# Designing an antibody Fv against a viral ubiquitin-like domain-containing protein

The target was a ubiquitin-like domain-containing protein from a viral metagenome.

Target sequence: MSHWDLDRPQGTTVTTPVGTCAIEPGSDFVSIVKSAARNAGLGKISVYLNGDLVAEEDAPDTIEQGDKIEIKPYDKAGS

Starting Fv, numbered sequentially along each chain: VH: EVKLHQSGAELVNPGASVKISCKAPGYSFRWYYMEWVKQRPGHGLEWIGEIDPYNLKTNYNEKFKDKATFTADTSSNTAYMQLSSLTSDDSAVYYCAKDLVEYWGQGTTVTVSS VL: DIELTQSPSSMYASLGERVTITCKASQDISYSLNWFQQKPGKSPKTLIYHADLLDDGVPSRFSGSGSGQDYSLIISSLEFEDMGIYYCLQGNNRPFTFGGGTKLELK

Structure prediction before any mutation:
């Protein structure tokens, strides 16, 4: 591992199967997730915040600086 | 269990309007789009559009933008679709669906009399 | 609009047969292809989402495959309860569009 690809966004991000985007801290969490999922063509989803699975009722109101949000297709078997 | 319950069948005159309701008890209305779909015999399924119940933003299939109007009432967990200026081509079963892939309502049959 | 061409439009099959239904998109839809089953008098029910992910409660004899423009629904061993109409749906671009359906009947 003699090099590292630094083209991808850093800091506060949302990652889907189609890529990673930088997100403005303070953005509405649910709105960003819904938009990113639709833009990635996803149906049922799982949402991870800083590596932790987030239930719908536990979602924060806003995205904090440094947050890493990952959106994946929901896969009961693959978790 | 979360279910979508639609209002009952409608028999209406040409040129009238109808408003179909879709109740979504037991889930966070904020997180999902409520979708609307038309099914005519022999014509398959057509996506009419959707409403985001959180911010009330709508996305219409261009084909239906002058036919359908979506609203939602978060206090009652109910979404609505109004169909205007009805013609015989509007006779169909109409479904609401949570994000299309989650749950579908039982359907509402609209029959436009001749 | 993205056009989905479903094949066949109807078919007869015997219990225990392997059934394959195809859905071809007019452009790349990046796995955003979902499969539904509709029984007479009922609303559509999700079988497969995101091309190959089995929905909860759907029997394991159902599976999906494909990528790009070409997708398939497979029933490994047909059962009587599998009779009905099958639809594909693309969720890649608005307006979302359905295939024309495949009516599956017992031989």
């Amino acid at each position: 591992m003699s090099h590292w690809d630094l083209d991808r966004p850093q800091g506060t991000t949302v990652t889907t199967p189609v890529g990673t985007c930088a997100i403005e801290p303070g953005s509405d969490f649910v709105s960003i997730v819904k938009s990113a999922a639709r833009n990635a063509g996803l149906g049922k989803i799982s949402v991870y915040l800083n590596g932790d699975l987030v239930a719908e009722e536990d979602a924060p109101d806003t995205i904090e600086q440094g947050d890493k949000i990952e959106i994946k297709p929901y896969d009961k078997a693959g978790s | 269990e979360v279910k979508l319950h639609q209002s009952g069948a409608e028999l209406v005159n040409p040129g009238a309007s109808v408003k179909i309701s879709c109740k979504a008890p037991g889930y966070s209305f904020r997180w999902y789009y409520m979708e609307w779909v038309k099914q005519r015999p022999g014509h398959g399924l057509e996506w009419i559009g959707e409403i985001d119940p959180y911010n009330l933003k709508t996305n219409y299939n261009e084909k239906f933008k002058d036919k359908a109007t979506f609203t939602a009432d978060t206090s009652s967990n109910t979404a609505y679709m109004q169909l205007s200026s009805l013609t015989s081509d509007d006779s169909a079963v109409y479904y609401c669906a949570k994000d299309l892939v989650e749950y579908w309502g039982q359907g509402t049959t609209v029959t436009v009399s001749s | 609009d993205i056009e989905l061409t479903q094949s066949p439009s109807s078919m007869y099959a015997s219990l225990g047969e392997r059934v394959t239904i195809t859905c071809k998109a007019s452009q790349d839809i990046s796995y955003s292809l979902n499969w539904f089953q509709q029984k007479p008098g009922k609303s559509p029910k999700t079988l497969i989402y995101h091309a190959d992910l089995l929905d909860d409660g759907v029997p394991s004899r159902f599976s999906g495959s494909g990528s790009g423009q070409d997708y398939s629904l497979i029933i490994s061993s047909l059962e009587f309860e599998d009779m009905g109409i099958y639809y594909c749906l693309q969720g890649n671009n608005r307006p979302f569009t359905f295939g024309g359906g495949t009516k599956l009947e017992l031989k």

Every structure and outcome here came from a computer prediction, and none was measured in an assay.

## Around target K44, K34, R38 and E56

Per the model, light-chain D55->L probably impaired recognition of the target. The aspartate had formed a salt bridge with target K44, whereas leucine only grazed target K44 and K76. Losing that charge pairing was the likely cost, and the starting design remained the incumbent.

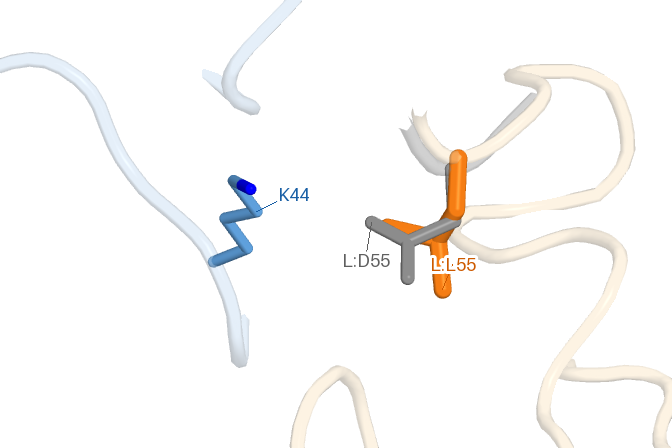
Light-chain D55->L beside target K44, with the old side chain gray, the new one orange and target residues blue. Dashes in these pictures mark polar contacts in a single prediction; the text follows the consensus of the predictions, so the two can differ.

Following heavy-chain Y33->T and light-chain G91->L, the Fv was predicted to bind more weakly. The tyrosine had rested against target K34 and R38, which the shorter threonine hardly reached, and the leucine only skimmed target R38 and G41. Lost ring packing, added bulk or both could have been responsible.

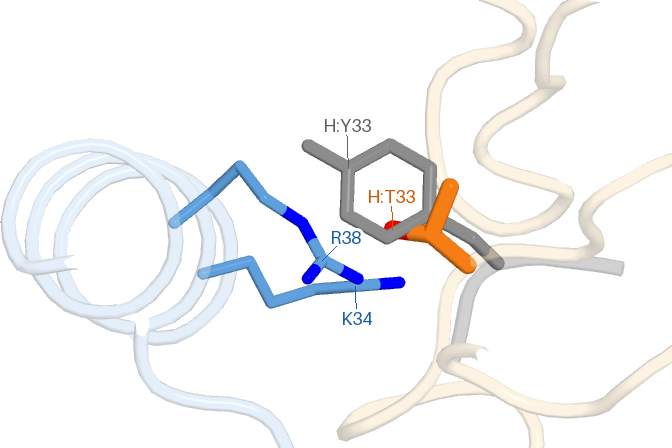
Heavy-chain Y33->T with target K34 and R38.

Against the incumbent, heavy-chain Y32->H came out stronger in the prediction and was carried forward. Histidine kept the tyrosine's hydrogen bond and packing with target E56, while heavy-chain V101 gained contact with target K44. The smaller polar ring may have suited the glutamate better, though the local contacts did not show why.

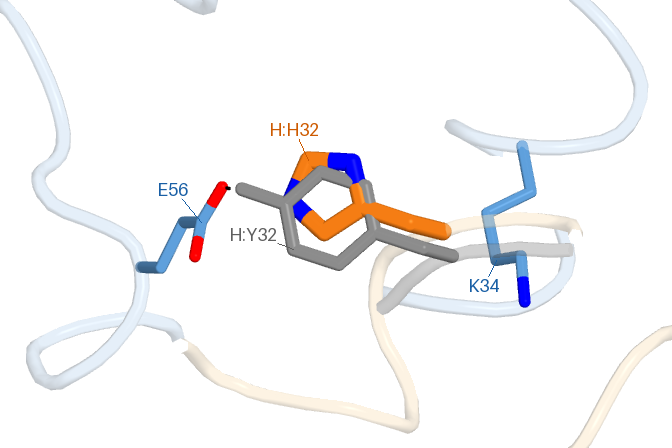
Heavy-chain Y32->H with target K34 and E56.

The light-chain G91->H variant was modelled as likely looser than the incumbent. Like glycine, histidine only brushed target G41, and light-chain R94 lost its packing against target R38. This suggested that a bulky side chain disturbed the loop without adding anything useful.

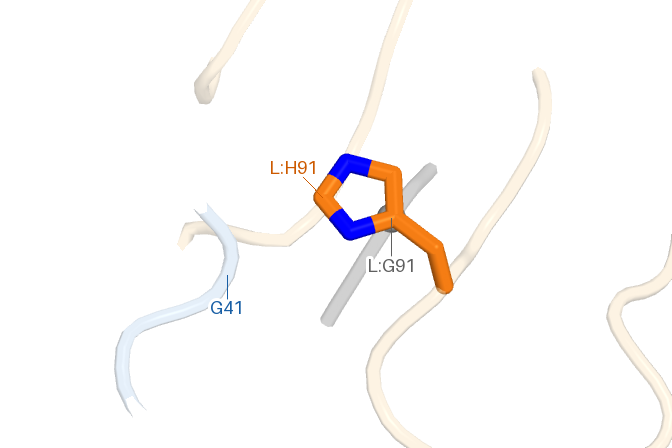
Light-chain G91->H near target G41.

With heavy-chain Y33->D and D52->N, predicted affinity was lowered relative to the incumbent. The new aspartate traded ring packing for salt bridges with target K34 and R38. However, asparagine reduced an existing bridge with target K34 to a hydrogen bond, and heavy-chain D99 lost its bridge to target R38. The new charge pairs apparently did not repay those losses.

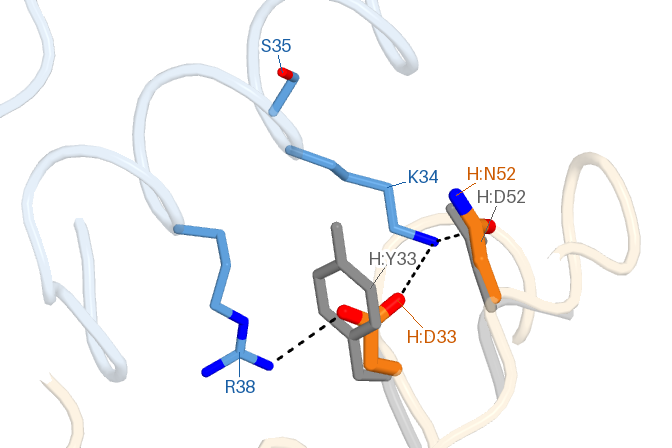
Heavy-chain Y33->D and D52->N with target K34, S35 and R38.

According to the model, heavy-chain Y33->F with V101->I probably left recognition intact. Phenylalanine preserved the packing against target K34 and R38, suggesting that the ring mattered more than the hydroxyl. Isoleucine gave up the valine's contacts with target G43 and K44. Neither replacement was kept.

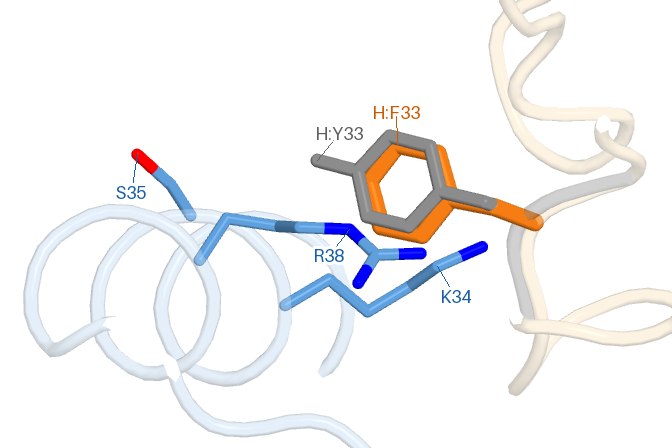
Heavy-chain Y33->F with target K34, S35 and R38.

After heavy-chain S28->Q and Y33->F, the Fv was expected to bind as strongly as before, so the incumbent stayed. Glutamine lay against target E56 as serine had, and phenylalanine again offered a flat face to the long side chains of target K34 and R38.

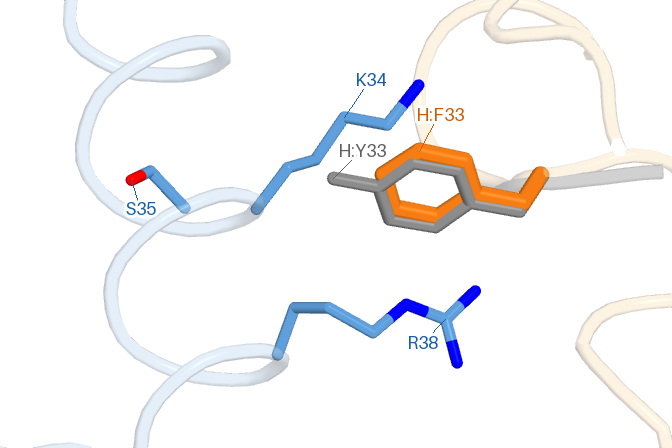
Heavy-chain Y33->F beside target K34, S35 and R38.

Heavy-chain E35->Y with light-chain R94->W was computed to be weaker than the incumbent. Neither aromatic residue held a steady contact. Target R38 lost its salt bridges with heavy-chain E35 and D99 and its packing with light-chain R94, which probably outweighed any relief from removing a neighbouring positive charge.

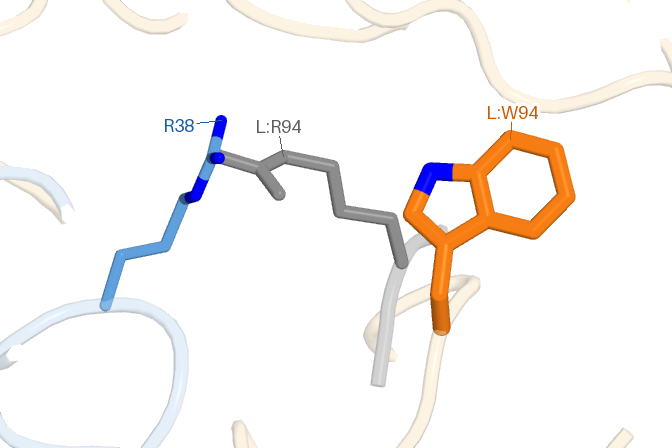
Light-chain R94->W near target R38.

## The heavy-chain rim and the target loops at G41 and Y74

The variant with heavy-chain R30->G and Y103->V was predicted to be likely tighter, and it became the incumbent. By then the arginine's only steady contact was a backbone hydrogen bond to target K34, which glycine retained. Neither residue at heavy-chain 103 engaged the target, so the contacts left the gain unexplained.

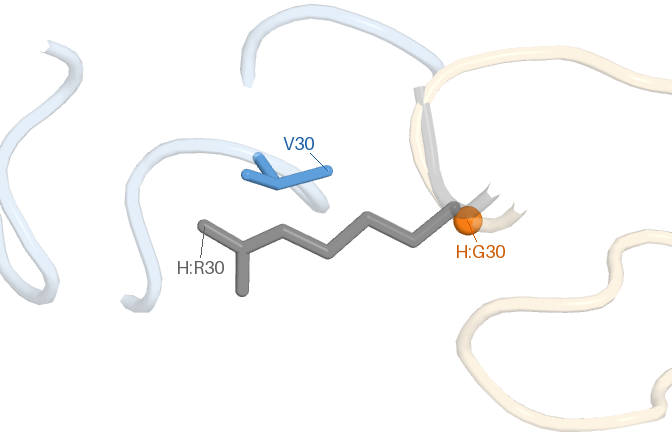
Heavy-chain R30->G near target V30.

Pairing heavy-chain E102->M with light-chain S32->N lowered the modelled affinity. Methionine packed against target K44 as glutamate had. Asparagine stayed against target G41, but its hydrogen bond went to the backbone of target A40 instead of G41. That shift may have been unfavorable, although neither replacement was tested alone.

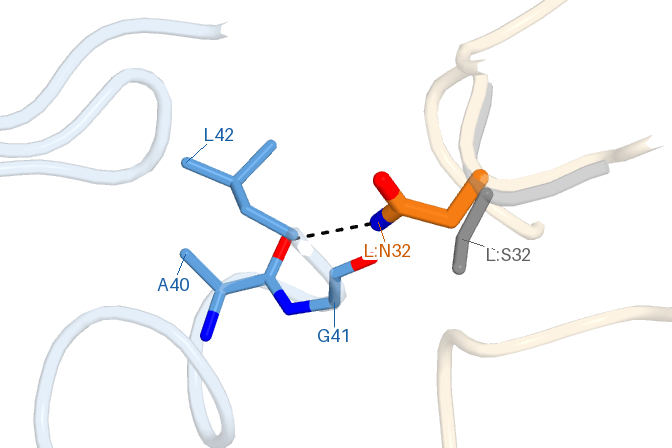
Light-chain S32->N with target A40, G41 and L42.

Per the model, light-chain G91->L with N92->Q probably impaired recognition. Leucine made only glancing contacts with target R38, G41 and G43, and glutamine lost the asparagine's faint touch on target G41. New polar contacts elsewhere, to target E56 and K44, evidently did not compensate. The result again fitted a preference for glycine at light-chain 91.

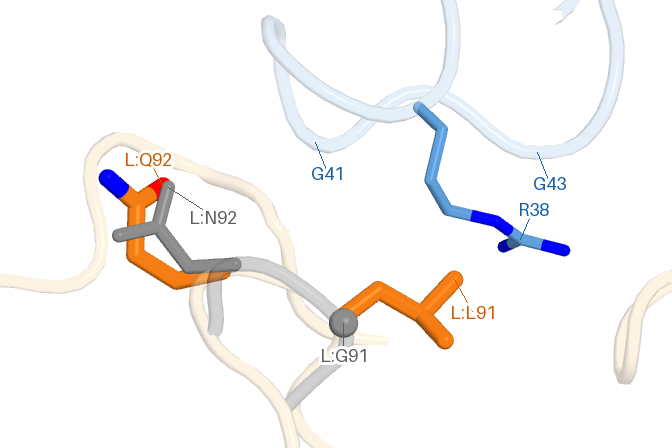
Light-chain G91->L and N92->Q with target R38, G41 and G43.

Following light-chain L53->Q and D56->W, predicted binding was weaker. The leucine had grazed target P73, Y74 and D75, but glutamine reached only the last two. Tryptophan lost the aspartate's marginal contacts with target Y74 and K76. Such faint contacts explained little, though removing an acid near a lysine may have mattered.

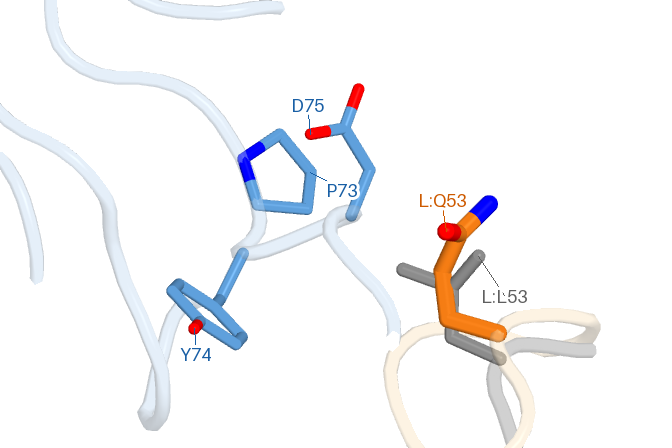
Light-chain L53->Q with target P73, Y74 and D75.

Compared with the incumbent, heavy-chain K57->N was equivalent in the model and was not adopted. Neither side chain made a lasting contact with the target, which probably explained why removing the charge made no clear difference.

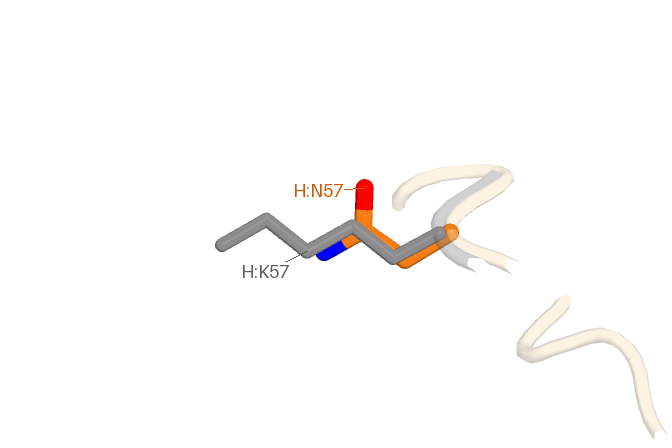
Heavy-chain K57->N, with no target residue close enough to draw.

## Target R38 and the CDR3 loops

The variant combining heavy-chain E35->I and light-chain G91->R was modelled as likely far looser than the incumbent. Isoleucine abolished a salt bridge to target R38, the new arginine put a positive charge beside that same residue, and light-chain R94 stopped packing against it. Together, the replacements appeared to exchange attraction for repulsion.

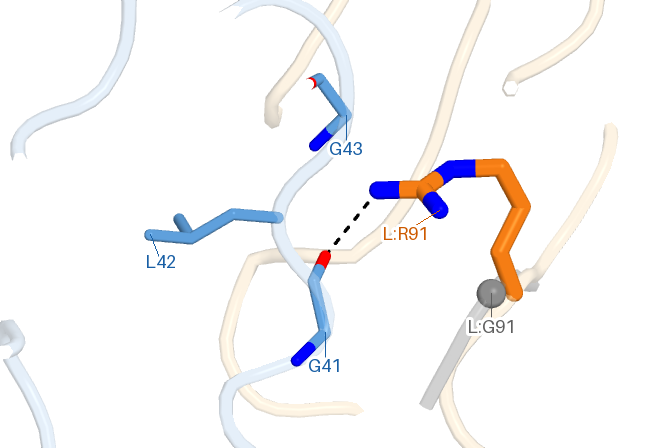
Light-chain G91->R with target G41, L42 and G43.

With heavy-chain E102->I and light-chain R94->F, predicted affinity was raised, and both replacements were carried forward. Isoleucine covered target G43 as well as K44, while phenylalanine kept the packing against target R38 without arginine's like charge. Elsewhere, heavy-chain S28 and Y33 gained hydrogen bonds, although heavy-chain W31 lost one and heavy-chain D99 lost its bridge to target R38. Broader packing and less repulsion were plausible causes, but their shares could not be separated.

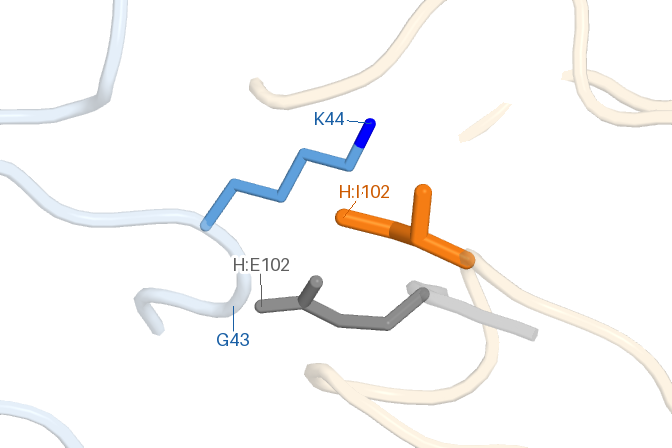
Heavy-chain E102->I with target G43 and K44.

## The flanks at target D28, Y74 and E56

In the model, heavy-chain Y54->W probably left recognition intact, and the tyrosine stayed. Tryptophan preserved the hydrogen bond to target D28 and the packing against target D28 and V30. It added a hydrogen bond to target S31 without evident benefit, so either ring seemed adequate.

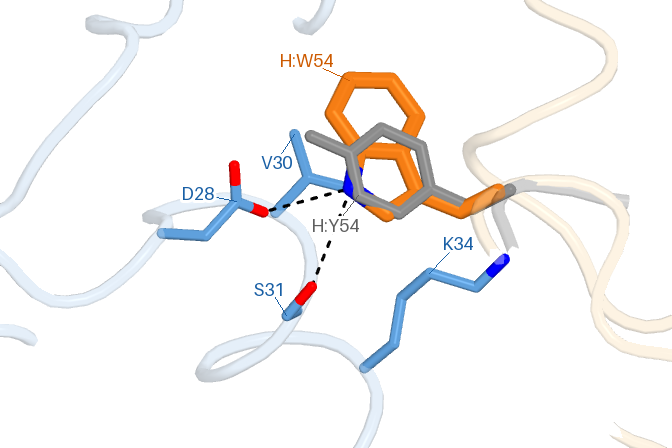
Heavy-chain Y54->W with target D28, V30, S31 and K34.

After light-chain Y49->V and D56->L, the Fv was expected to bind more weakly. The framework tyrosine had lain against target K44 and Y74 and hydrogen-bonded to the latter's backbone, while the aspartate in this incumbent formed a salt bridge with target K76. Both new residues merely brushed target Y74, and either loss could have hurt.

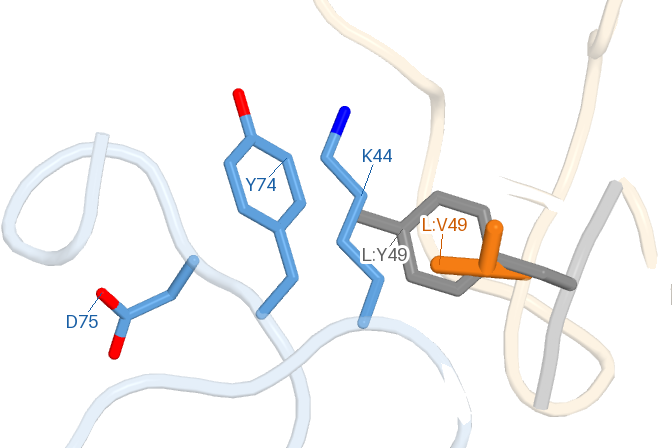
Light-chain Y49->V with target K44, Y74 and D75.

Against the incumbent, heavy-chain S28->N with light-chain D56->Q was computed to be equivalent and was not kept. The serine's hydrogen bond and packing with target E56 faded to a slight touch, as did the aspartate's bridge to target K76. Those interactions therefore looked dispensable, perhaps because water could replace them.

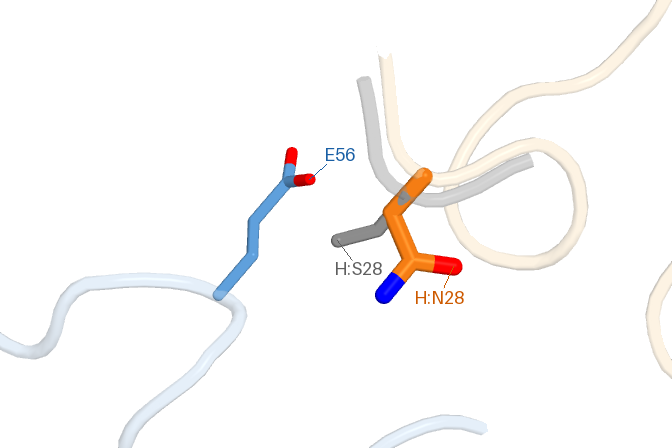
Heavy-chain S28->N near target E56.

## The whole interface

The best design carried heavy-chain R30->G, Y32->H, E102->I and Y103->V, plus light-chain R94->F. It was predicted to bind far better than the starting Fv, with a confidently modelled interface.

Final sequence: VH: EVKLHQSGAELVNPGASVKISCKAPGYSFGWHYMEWVKQRPGHGLEWIGEIDPYNLKTNYNEKFKDKATFTADTSSNTAYMQLSSLTSDDSAVYYCAKDLVIVWGQGTTVTVSS VL: DIELTQSPSSMYASLGERVTITCKASQDISYSLNWFQQKPGKSPKTLIYHADLLDDGVPSRFSGSGSGQDYSLIISSLEFEDMGIYYCLQGNNFPFTFGGGTKLELK

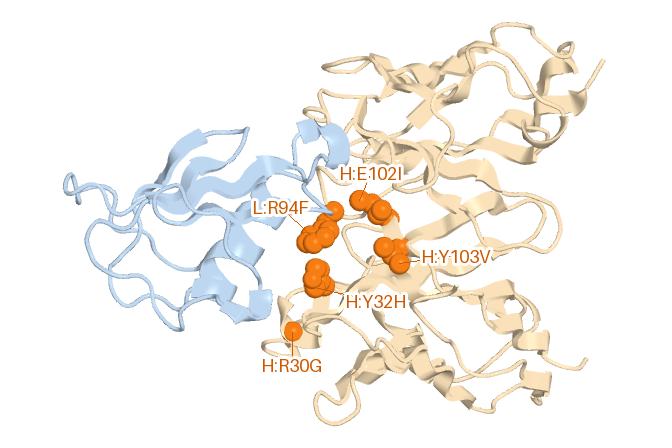
The final complex, with the target pale blue, the binder pale orange and side chains that differ from the start as orange spheres.

The predictions favored meeting the target's basic residues with both acids and aromatic rings. Target R38 paired with heavy-chain E35 and E50 and lay against heavy-chain Y33 and light-chain F94 and F96. Target K34 paired with heavy-chain D52, while target K44 had light-chain D55 for charge and light-chain Y49 and heavy-chain I102 for packing.

Elsewhere, they favored histidine at heavy-chain 32 beside target E56, and retained the small light-chain S32 and G91 beside target G41. Heavy-chain 33 tolerated phenylalanine, and heavy-chain 54 tolerated tryptophan. Heavy-chain W31 covered the hydrophobic patch of target F29, V30, V33 and A59, though it was never varied.

The changes to avoid, by these predictions, were removing the acids at light-chain 55 or heavy-chain 35, stripping the rings from heavy-chain 33 or light-chain 49, and adding bulk at light-chain 91, especially a positive charge near target R38. Of those warnings, only the loss of light-chain D55 and added bulk at light-chain 91 were supported by single replacements; the rest were inferred from pairs.